Student: The target is a NUDIX hydrolase from Gammaproteobacteria, and the binder is a 76-residue minibinder.
Target sequence: MNIRNVAICMIEHKSHIFVSECYDPIKDETFYRPLGGGIEFGELAKDAAVREFREELDTDISISDEFQIVENLFEFNGNPGHEIMFIFKAKFQDSSFYSATEFTGYENDTAFKALWVHIDEFTSRRKTLYPEGLI
Starting binder: GLVRDGLELLSVKEMEIGDLVQVHVLFRDLEDGEKFAVIYEGADPDDEEPLQAKSTVPISPDKMEKAFELYREYRR

The two are predicted to dock like this:
Amino acid sequence: MNIRNVAICMIEHKSHIFVSECYDPIKDETFYRPLGGGIEFGELAKDAAVREFREELDTDISISDEFQIVENLFEFNGNPGHEIMFIFKAKFQDSSFYSATEFTGYENDTAFKALWVHIDEFTSRRKTLYPEGLI
Amino acid sequence: GLVRDGLELLSVKEMEIGDLVQVHVLFRDLEDGEKFAVIYEGADPDDEEPLQAKSTVPISPDKMEKAFELYREYRR
Repeated sequence: MNIRNVAICMIEHKSHIFVSECYDPIKDETFYRPLGGGIEFGELAKDAAVREFREELDTDISISDEFQIVENLFEFNGNPGHEIMFIFKAKFQDSSFYSATEFTGYENDTAFKALWVHIDEFTSRRKTLYPEGLI
Repeated sequence: GLVRDGLELLSVKEMEIGDLVQVHVLFRDLEDGEKFAVIYEGADPDDEEPLQAKSTVPISPDKMEKAFELYREYRR
């Protein structure tokens, strides 16, 4: 088991945030996370975030210089997870990402759904956002 | 649920993602009682060979094949 260093981006537009839809079959739980991914050896966290958006959505983002750090201990697919998360603010450079609601991304050849979700879905707890405390 | 070759199928959830159907299947290995999931992905989930299969934990090719056969039996 390893501690993962990850970079994720908070992208907000008109009271919506851009997230991936995830499923844990052991918990039978649908949950949501901002996009990003693991930081590679020799790579700055902000560069990892930019690379992940290129890899997963084939798009460029502009990203803040500042970041917050969050420790994330969780269980997913029955396995304990431990992440040190670098959290940036970002914006899509391609304005078409602000015109559609849902997107198909790819992570290691596996498809995932990304979408805009209104913040009220998370504050009401109708939808679950991880890590906790982002909003 | 359905049992075959030392595995029990516990649940199936299908999700449409773009033009793909992604199927999450939860299994129990009856030898040790441990659960694992396999994600099957393809344009047609009724296909005998999915385009891609990925397990949540490393499992042997033999167990992967048994899991797929059990899922295939379930969906027929």
All structures and effects here are computed: they reflect how a structure prediction model rates the interface, and no experiment has confirmed them. The first trial makes two replacements in the binder, I17L in strand 1 and E41F in strand 3. How do they fare?

Tutor: I17L with E41F is predicted to diminish binding by a large margin, so the template keeps I17 and E41. I17 lies against target residues T104, A111, F112 and K113, and L17 loses T104. E41 packs on the target's T110 and A111, and its side chain hydrogen-bonds to the backbone of A111; F41 keeps only T110. A likely reason is that a phenylalanine side chain cannot form that hydrogen bond, though the pair doesn't separate the two replacements.

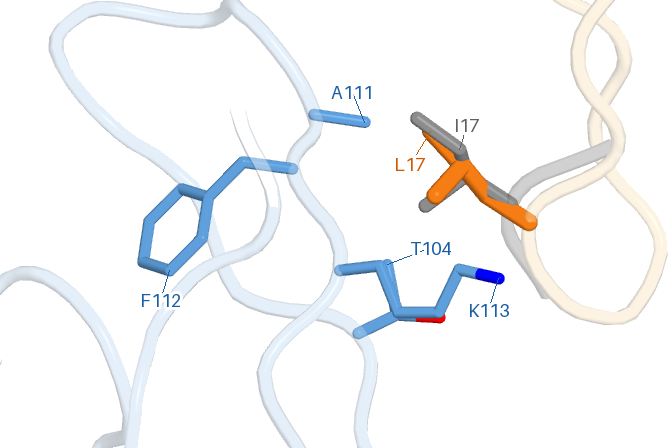
I17L on the binder, with the old side chain in gray, the new one in orange, and target residues T104, A111, F112 and K113 in blue. Each close-up shows one of several predicted models, with close polar atoms joined by dashes; a bond that most other predictions lack is treated as absent in the text.

Student: The next trial changes position 41 by itself, with E41Q. What does that do?

Tutor: The predicted effect of E41Q is positive, and Q41 enters the template. The E41 side chain hydrogen-bonds to the backbone of the target's A111; that of Q41 bonds to the backbones of both D109 and A111, and still packs on T110. Elsewhere, I17 loses its contact with T104. Removing a negative charge close to the acidic D109 may be what helps.

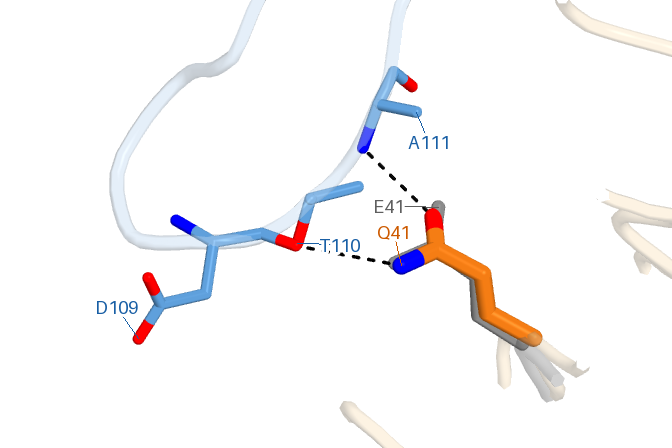
E41Q on the binder, beside target residues D109, T110 and A111.

Student: Now Q41L is tried together with V57A, which sits in a binder loop. Better or worse?

Tutor: Q41L with V57A is predicted to be strongly deleterious, and neither is kept. L41 only grazes the target's D109, and both hydrogen bonds of Q41 vanish. V57 has just a slight touch on N79, which A57 gives up, and the backbone of G18 loses its hydrogen bond to T104. Leucine's inability to hydrogen-bond probably matters, but two replacements changed at once.

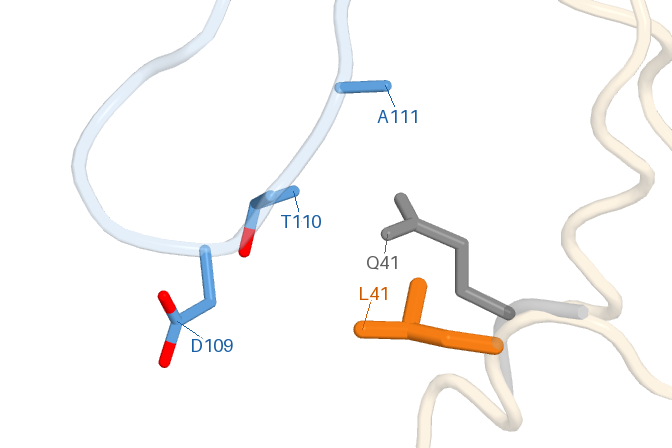
Q41L on the binder, beside target residues D109, T110 and A111.

Student: What about H24W in strand 2 with Q52I in strand 4?

Tutor: With H24W and Q52I the modelled interface improves, and both join the template. H24 packs on the target's Y23, while W24 covers Y23 and P25. I52 stays against D109, as Q52 did. Around them, K35 gains I26 as L26 loses it, T56 trades packing on N77 for a hydrogen bond, and G18 loses its bond to T104. The larger aromatic ring plausibly suits Y23 and P25, but the credit belongs to the pair.

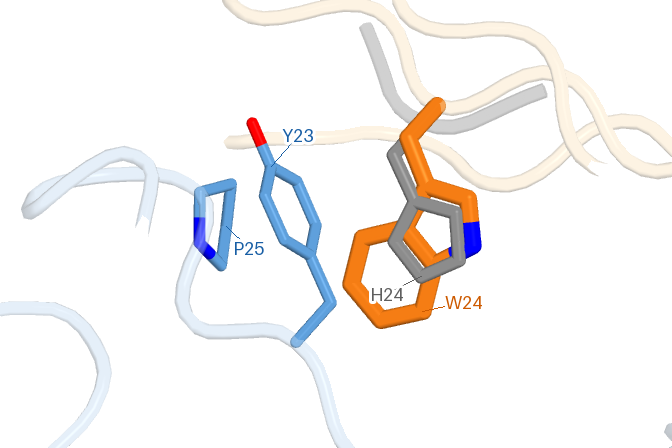
H24W on the binder, beside target residues Y23 and P25.

Student: The next replacement is E16L, alone, in strand 1. Does it matter?

Tutor: E16L is predicted to be neutral, so E16 stays. Neither the glutamate nor the leucine does more than brush the target's K113. With so little contact at stake, even a swap from charged to hydrophobic presumably has little to act on.

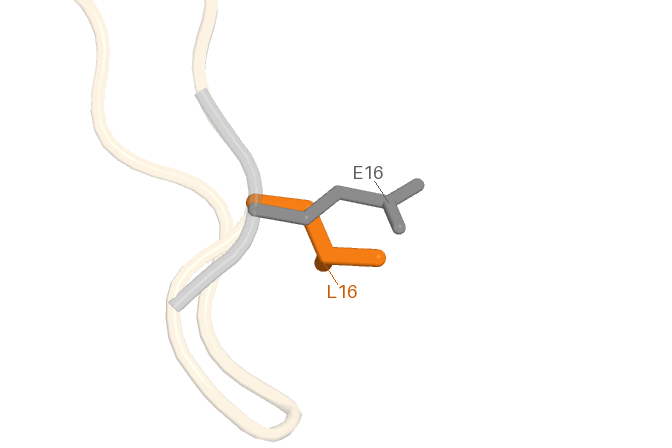
E16L on the binder, with no target residue close enough to be drawn.

Student: Position 24 is now tested alone, with W24L. What is the effect?

Tutor: W24L is predicted to diminish binding greatly, and the template retains W24. L24 still meets the target's Y23 and P25, and L26 even gains P25 and I26. Against that, M15 loses Y23 and A37 loses P25. Leucine is smaller and has no aromatic ring, which is the likely reason. As a single replacement, this does isolate the predicted advantage of tryptophan over leucine here.

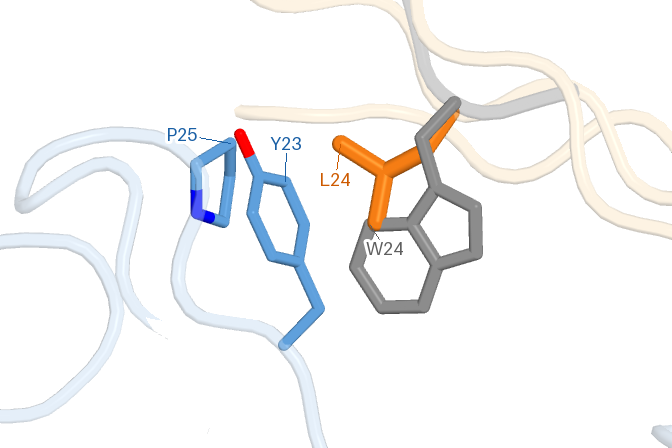
W24L on the binder, beside target residues Y23 and P25.

Student: Then come Q41N and V57F together. Asparagine is at least polar, so what happens?

Tutor: The predicted effect of Q41N with V57F is strongly negative, and the template is unchanged. N41 merely touches the target's T110 and A111, without the hydrogen bonds that Q41 makes to the backbones of D109 and A111. F57 has no lasting contact, where V57 lightly meets N77 and N79. Asparagine is polar but shorter than glutamine, which may explain the lost bonds; the share of V57F is unknown.

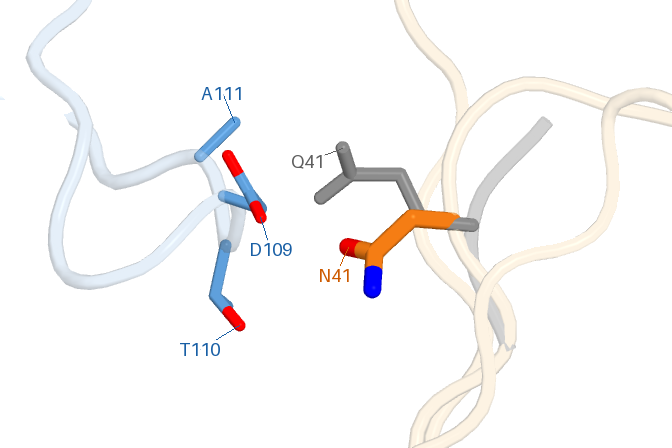
Q41N on the binder, beside target residues D109, T110 and A111.

Student: Next, I17Y in strand 1 joins L20F in strand 2. Do the larger rings help?

Tutor: I17Y with L20F makes the modelled interface deteriorate badly, and both are dropped. Yet Y17 keeps the contacts that I17 has in this template, with the target's A111, F112 and K113. F20 packs on Y106, where L20 only skims Y106 and A111. These contacts don't account for the loss.

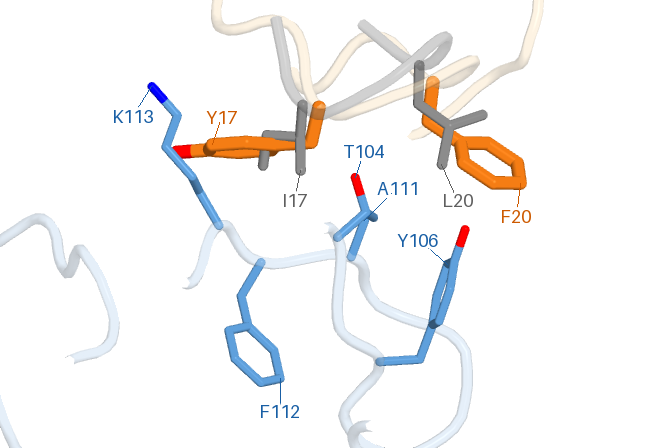
I17Y and L20F on the binder, beside target residues T104, Y106, A111, F112 and K113.

Student: What if asparagine goes in at two places, as I17N and Q41N?

Tutor: I17N with Q41N is predicted to be highly deleterious, and the template stands. The model cannot place either asparagine reliably, so the packing of I17 on the target's A111, F112 and K113 and the hydrogen bonds of Q41 are no longer supported. A polar side chain is probably a poor match for the hydrophobic A111 and F112, although this pair can't show how much each position contributes.

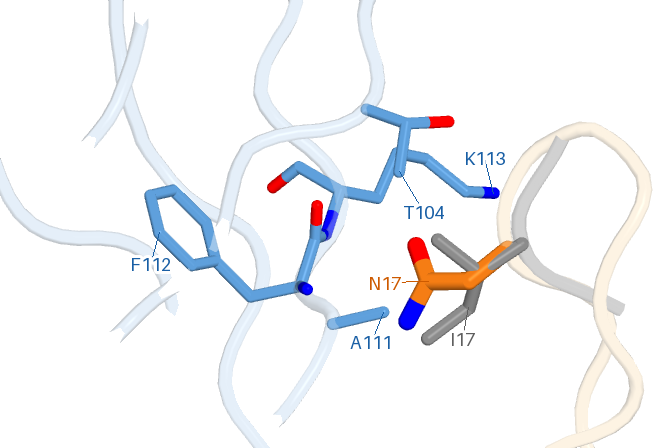
I17N on the binder, beside target residues T104, A111, F112 and K113.

Student: The next pair is Q22E in strand 2 and I52S in strand 4. Which way does it go?

Tutor: Q22E with I52S is predicted to diminish binding sharply; Q22 and I52 remain. The Q22 side chain hydrogen-bonds to the backbone of the target's A111, and E22 hardly meets that residue. I52 packs on D109, but S52 makes no stable contact, perhaps because serine is so much smaller. Q41 also loses its bond to D109. The two replacements can't be told apart.

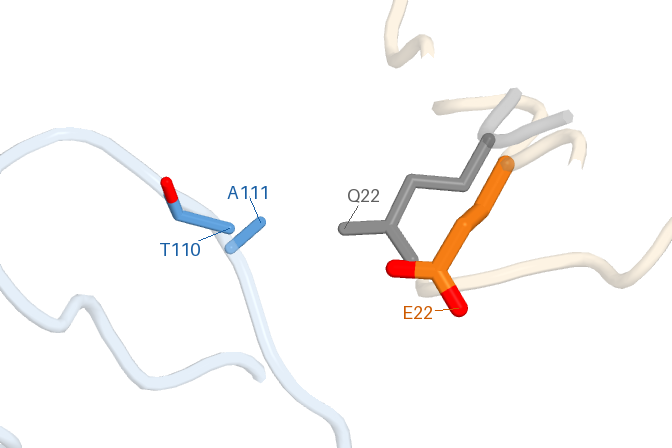
Q22E on the binder, beside target residues T110 and A111.

Student: Now Q41V, by itself. Can valine serve at this position?

Tutor: Q41V is predicted to be deleterious, so Q41 stays. V41 has no lasting contact with the target, and the hydrogen bonds to the backbones of D109 and A111 disappear. I52 also comes away from D109, while K54 gains a hydrogen bond to T110. Valine's side chain cannot hydrogen-bond, a likely cause, and here no second replacement clouds the result.

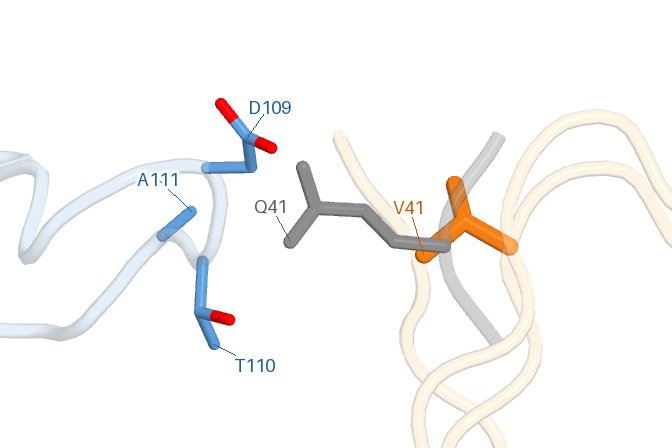
Q41V on the binder, beside target residues D109, T110 and A111.

Student: How about I17M with L20F?

Tutor: The predicted effect of I17M with L20F is negative, and neither is carried forward. M17 holds the same target residues as I17: A111, F112 and K113. F20 grazes Y106 but loses the light touch L20 has on A111. So small a change in contacts says little about why the pair does worse.

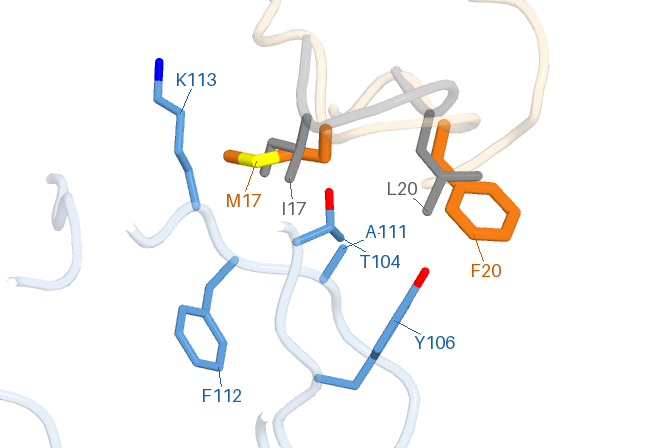
I17M and L20F on the binder, beside target residues T104, Y106, A111, F112 and K113.

Student: The next trial combines K13Y in strand 1 with I52N in strand 4. Is that useful?

Tutor: With K13Y and I52N the modelled interface deteriorates, so K13 and I52 are kept. Y13 packs on the target's Y23, just as K13 does. N52 replaces packing on D109 with a side-chain hydrogen bond to its backbone. Meanwhile M15 loses Y23, which may contribute, but the contacts don't say which replacement is responsible.

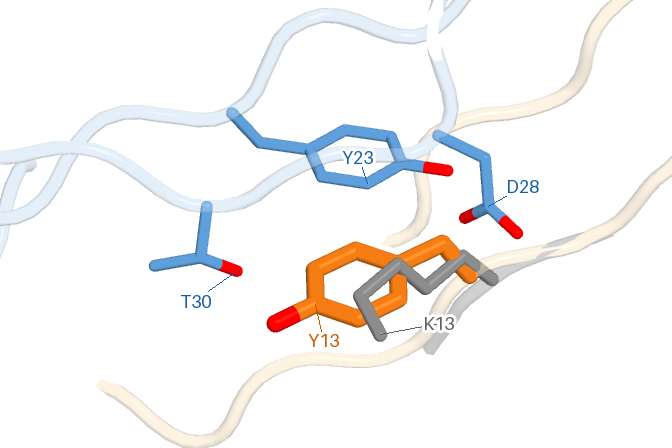
K13Y on the binder, beside target residues Y23, D28 and T30.

Student: What do A37M and Q41V do together, both in strand 3?

Tutor: A37M with Q41V is predicted to be strongly deleterious, and the template doesn't change. A37 packs on the target's P25, but the model is unsure where M37 and V41 go. Q41V alone is also predicted to be harmful, though less so, which hints that A37M adds to the damage. Methionine's greater bulk is a possible reason.

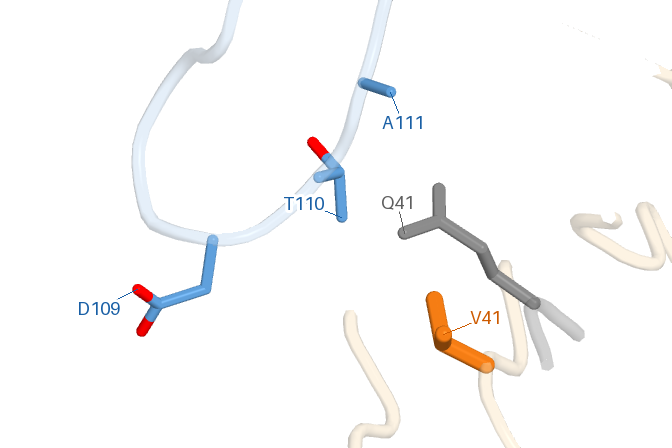
Q41V on the binder, beside target residues D109, T110 and A111.

Student: Here Q41L is tried without any partner. What does that show?

Tutor: Q41L alone is predicted to diminish binding by a wide margin, and Q41 holds its place. L41 barely reaches the target's D109, both backbone-directed hydrogen bonds are gone, and I52 loses its packing on D109. Leucine is similar in size to glutamine but cannot hydrogen-bond, so the missing polar group is the likely problem.

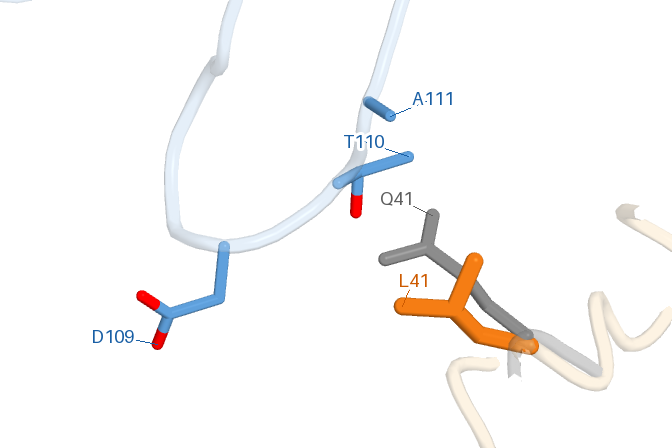
Q41L on the binder, beside target residues D109, T110 and A111.

Student: Next are two leucines, I17L and Q22L. Does the extra hydrophobicity pay off?

Tutor: I17L with Q22L has a negative predicted effect, and the template keeps I17 and Q22. L17 actually adds the target's T104 to A111, F112 and K113. L22 packs on A111 but gives up the hydrogen bond that the Q22 side chain makes to its backbone, a plausible cost. M15 also loses Y23. The pair leaves the blame undivided.

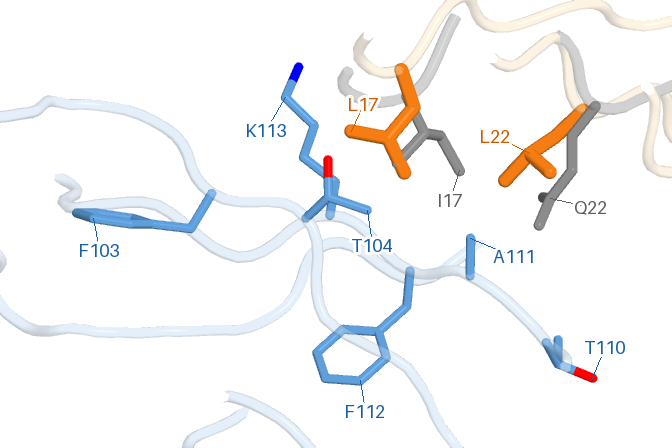
I17L and Q22L on the binder, beside target residues F103, T104, T110, A111, F112 and K113.

Student: Then G42Y in strand 3 is paired with V57K in the loop. What is the outcome?

Tutor: G42Y with V57K is predicted to boost binding, and both enter the template. V57 only skims the target's N77 and N79, whereas K57 packs on N77 and its side chain hydrogen-bonds to the backbone there. Lysine's length and polarity probably make this possible. Position 42 has no steady target contact before or after, so any contribution from Y42 is unexplained.

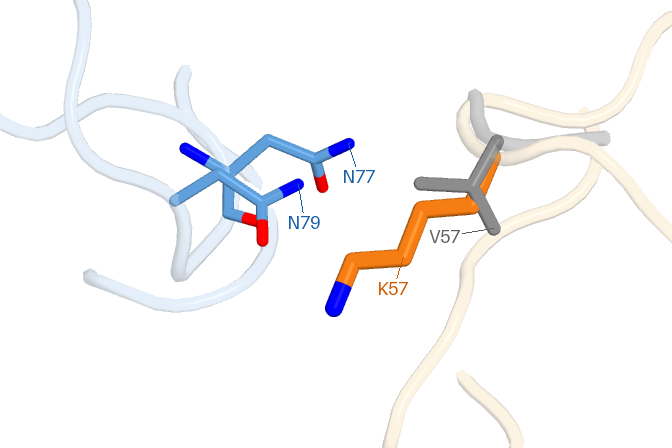
V57K on the binder, beside target residues N77 and N79.

Student: And L20F in strand 2 with K35E in strand 3?

Tutor: L20F with K35E is predicted to be neutral, so L20 and K35 stay. F20 packs on the target's Y106 and A111, which L20 only brushes, while E35 nearly loses the I26 contact that K35 has. The gain and the loss may offset each other.

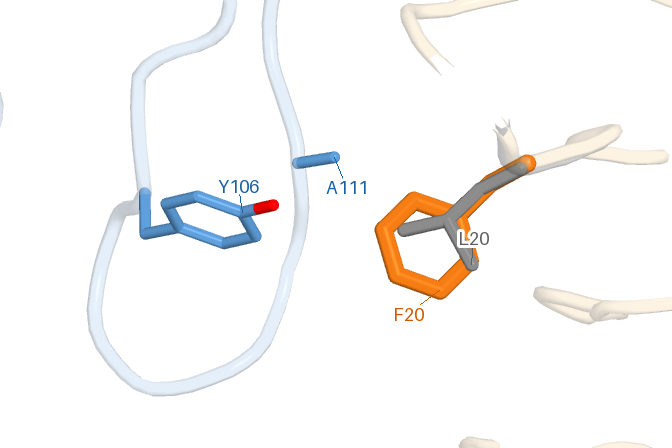
L20F on the binder, beside target residues Y106 and A111.

Student: Which design ends up as the overall best?

Tutor: It is the template that took in G42Y and V57K. It carries H24W, E41Q, G42Y, Q52I and V57K, and is predicted to be far better than the start.
Final binder: GLVRDGLELLSVKEMEIGDLVQVWVLFRDLEDGEKFAVIYQYADPDDEEPLIAKSTKPISPDKMEKAFELYREYRR

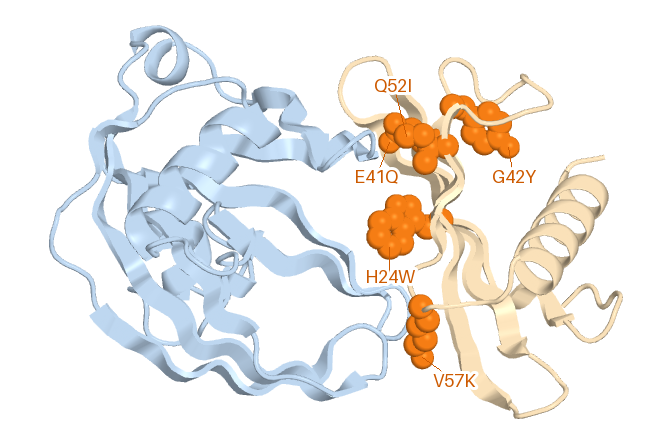
The whole final complex, with the target in pale blue, the binder in pale orange, and the side chains that differ from the start as orange spheres.

Student: So what does this target want from a binder?

Tutor: The predictions speak most clearly at position 41. They favor glutamine, whose side chain bonds to the backbones of the target's D109 and A111. Leucine and valine are each predicted to do worse alone, and phenylalanine and asparagine appear only in losing pairs. Position 22 also seems to call for glutamine, bonded to the backbone of A111; glutamate and leucine were tried there only alongside other changes.

Against the target's Y23 and P25, the predictions favor a broad aromatic at position 24, where tryptophan clearly outdoes leucine. Nearby, a small alanine at 37 looks safer than methionine. At 17, isoleucine packs on A111, F112 and K113, and every pair that replaced it is predicted to be worse. L20F, a partner in two of those pairs, looks harmless beside K35E, so position 17 is the likelier source of those two losses.

At position 52, isoleucine against D109 appears preferable to serine or asparagine, again judged only from pairs. Lysine at 57 suits the backbone of N77, though it arrived with G42Y. Position 16 seems free to vary. Above all, the predictions advise against giving up the hydrogen bonds to D109 and A111 for purely hydrophobic side chains.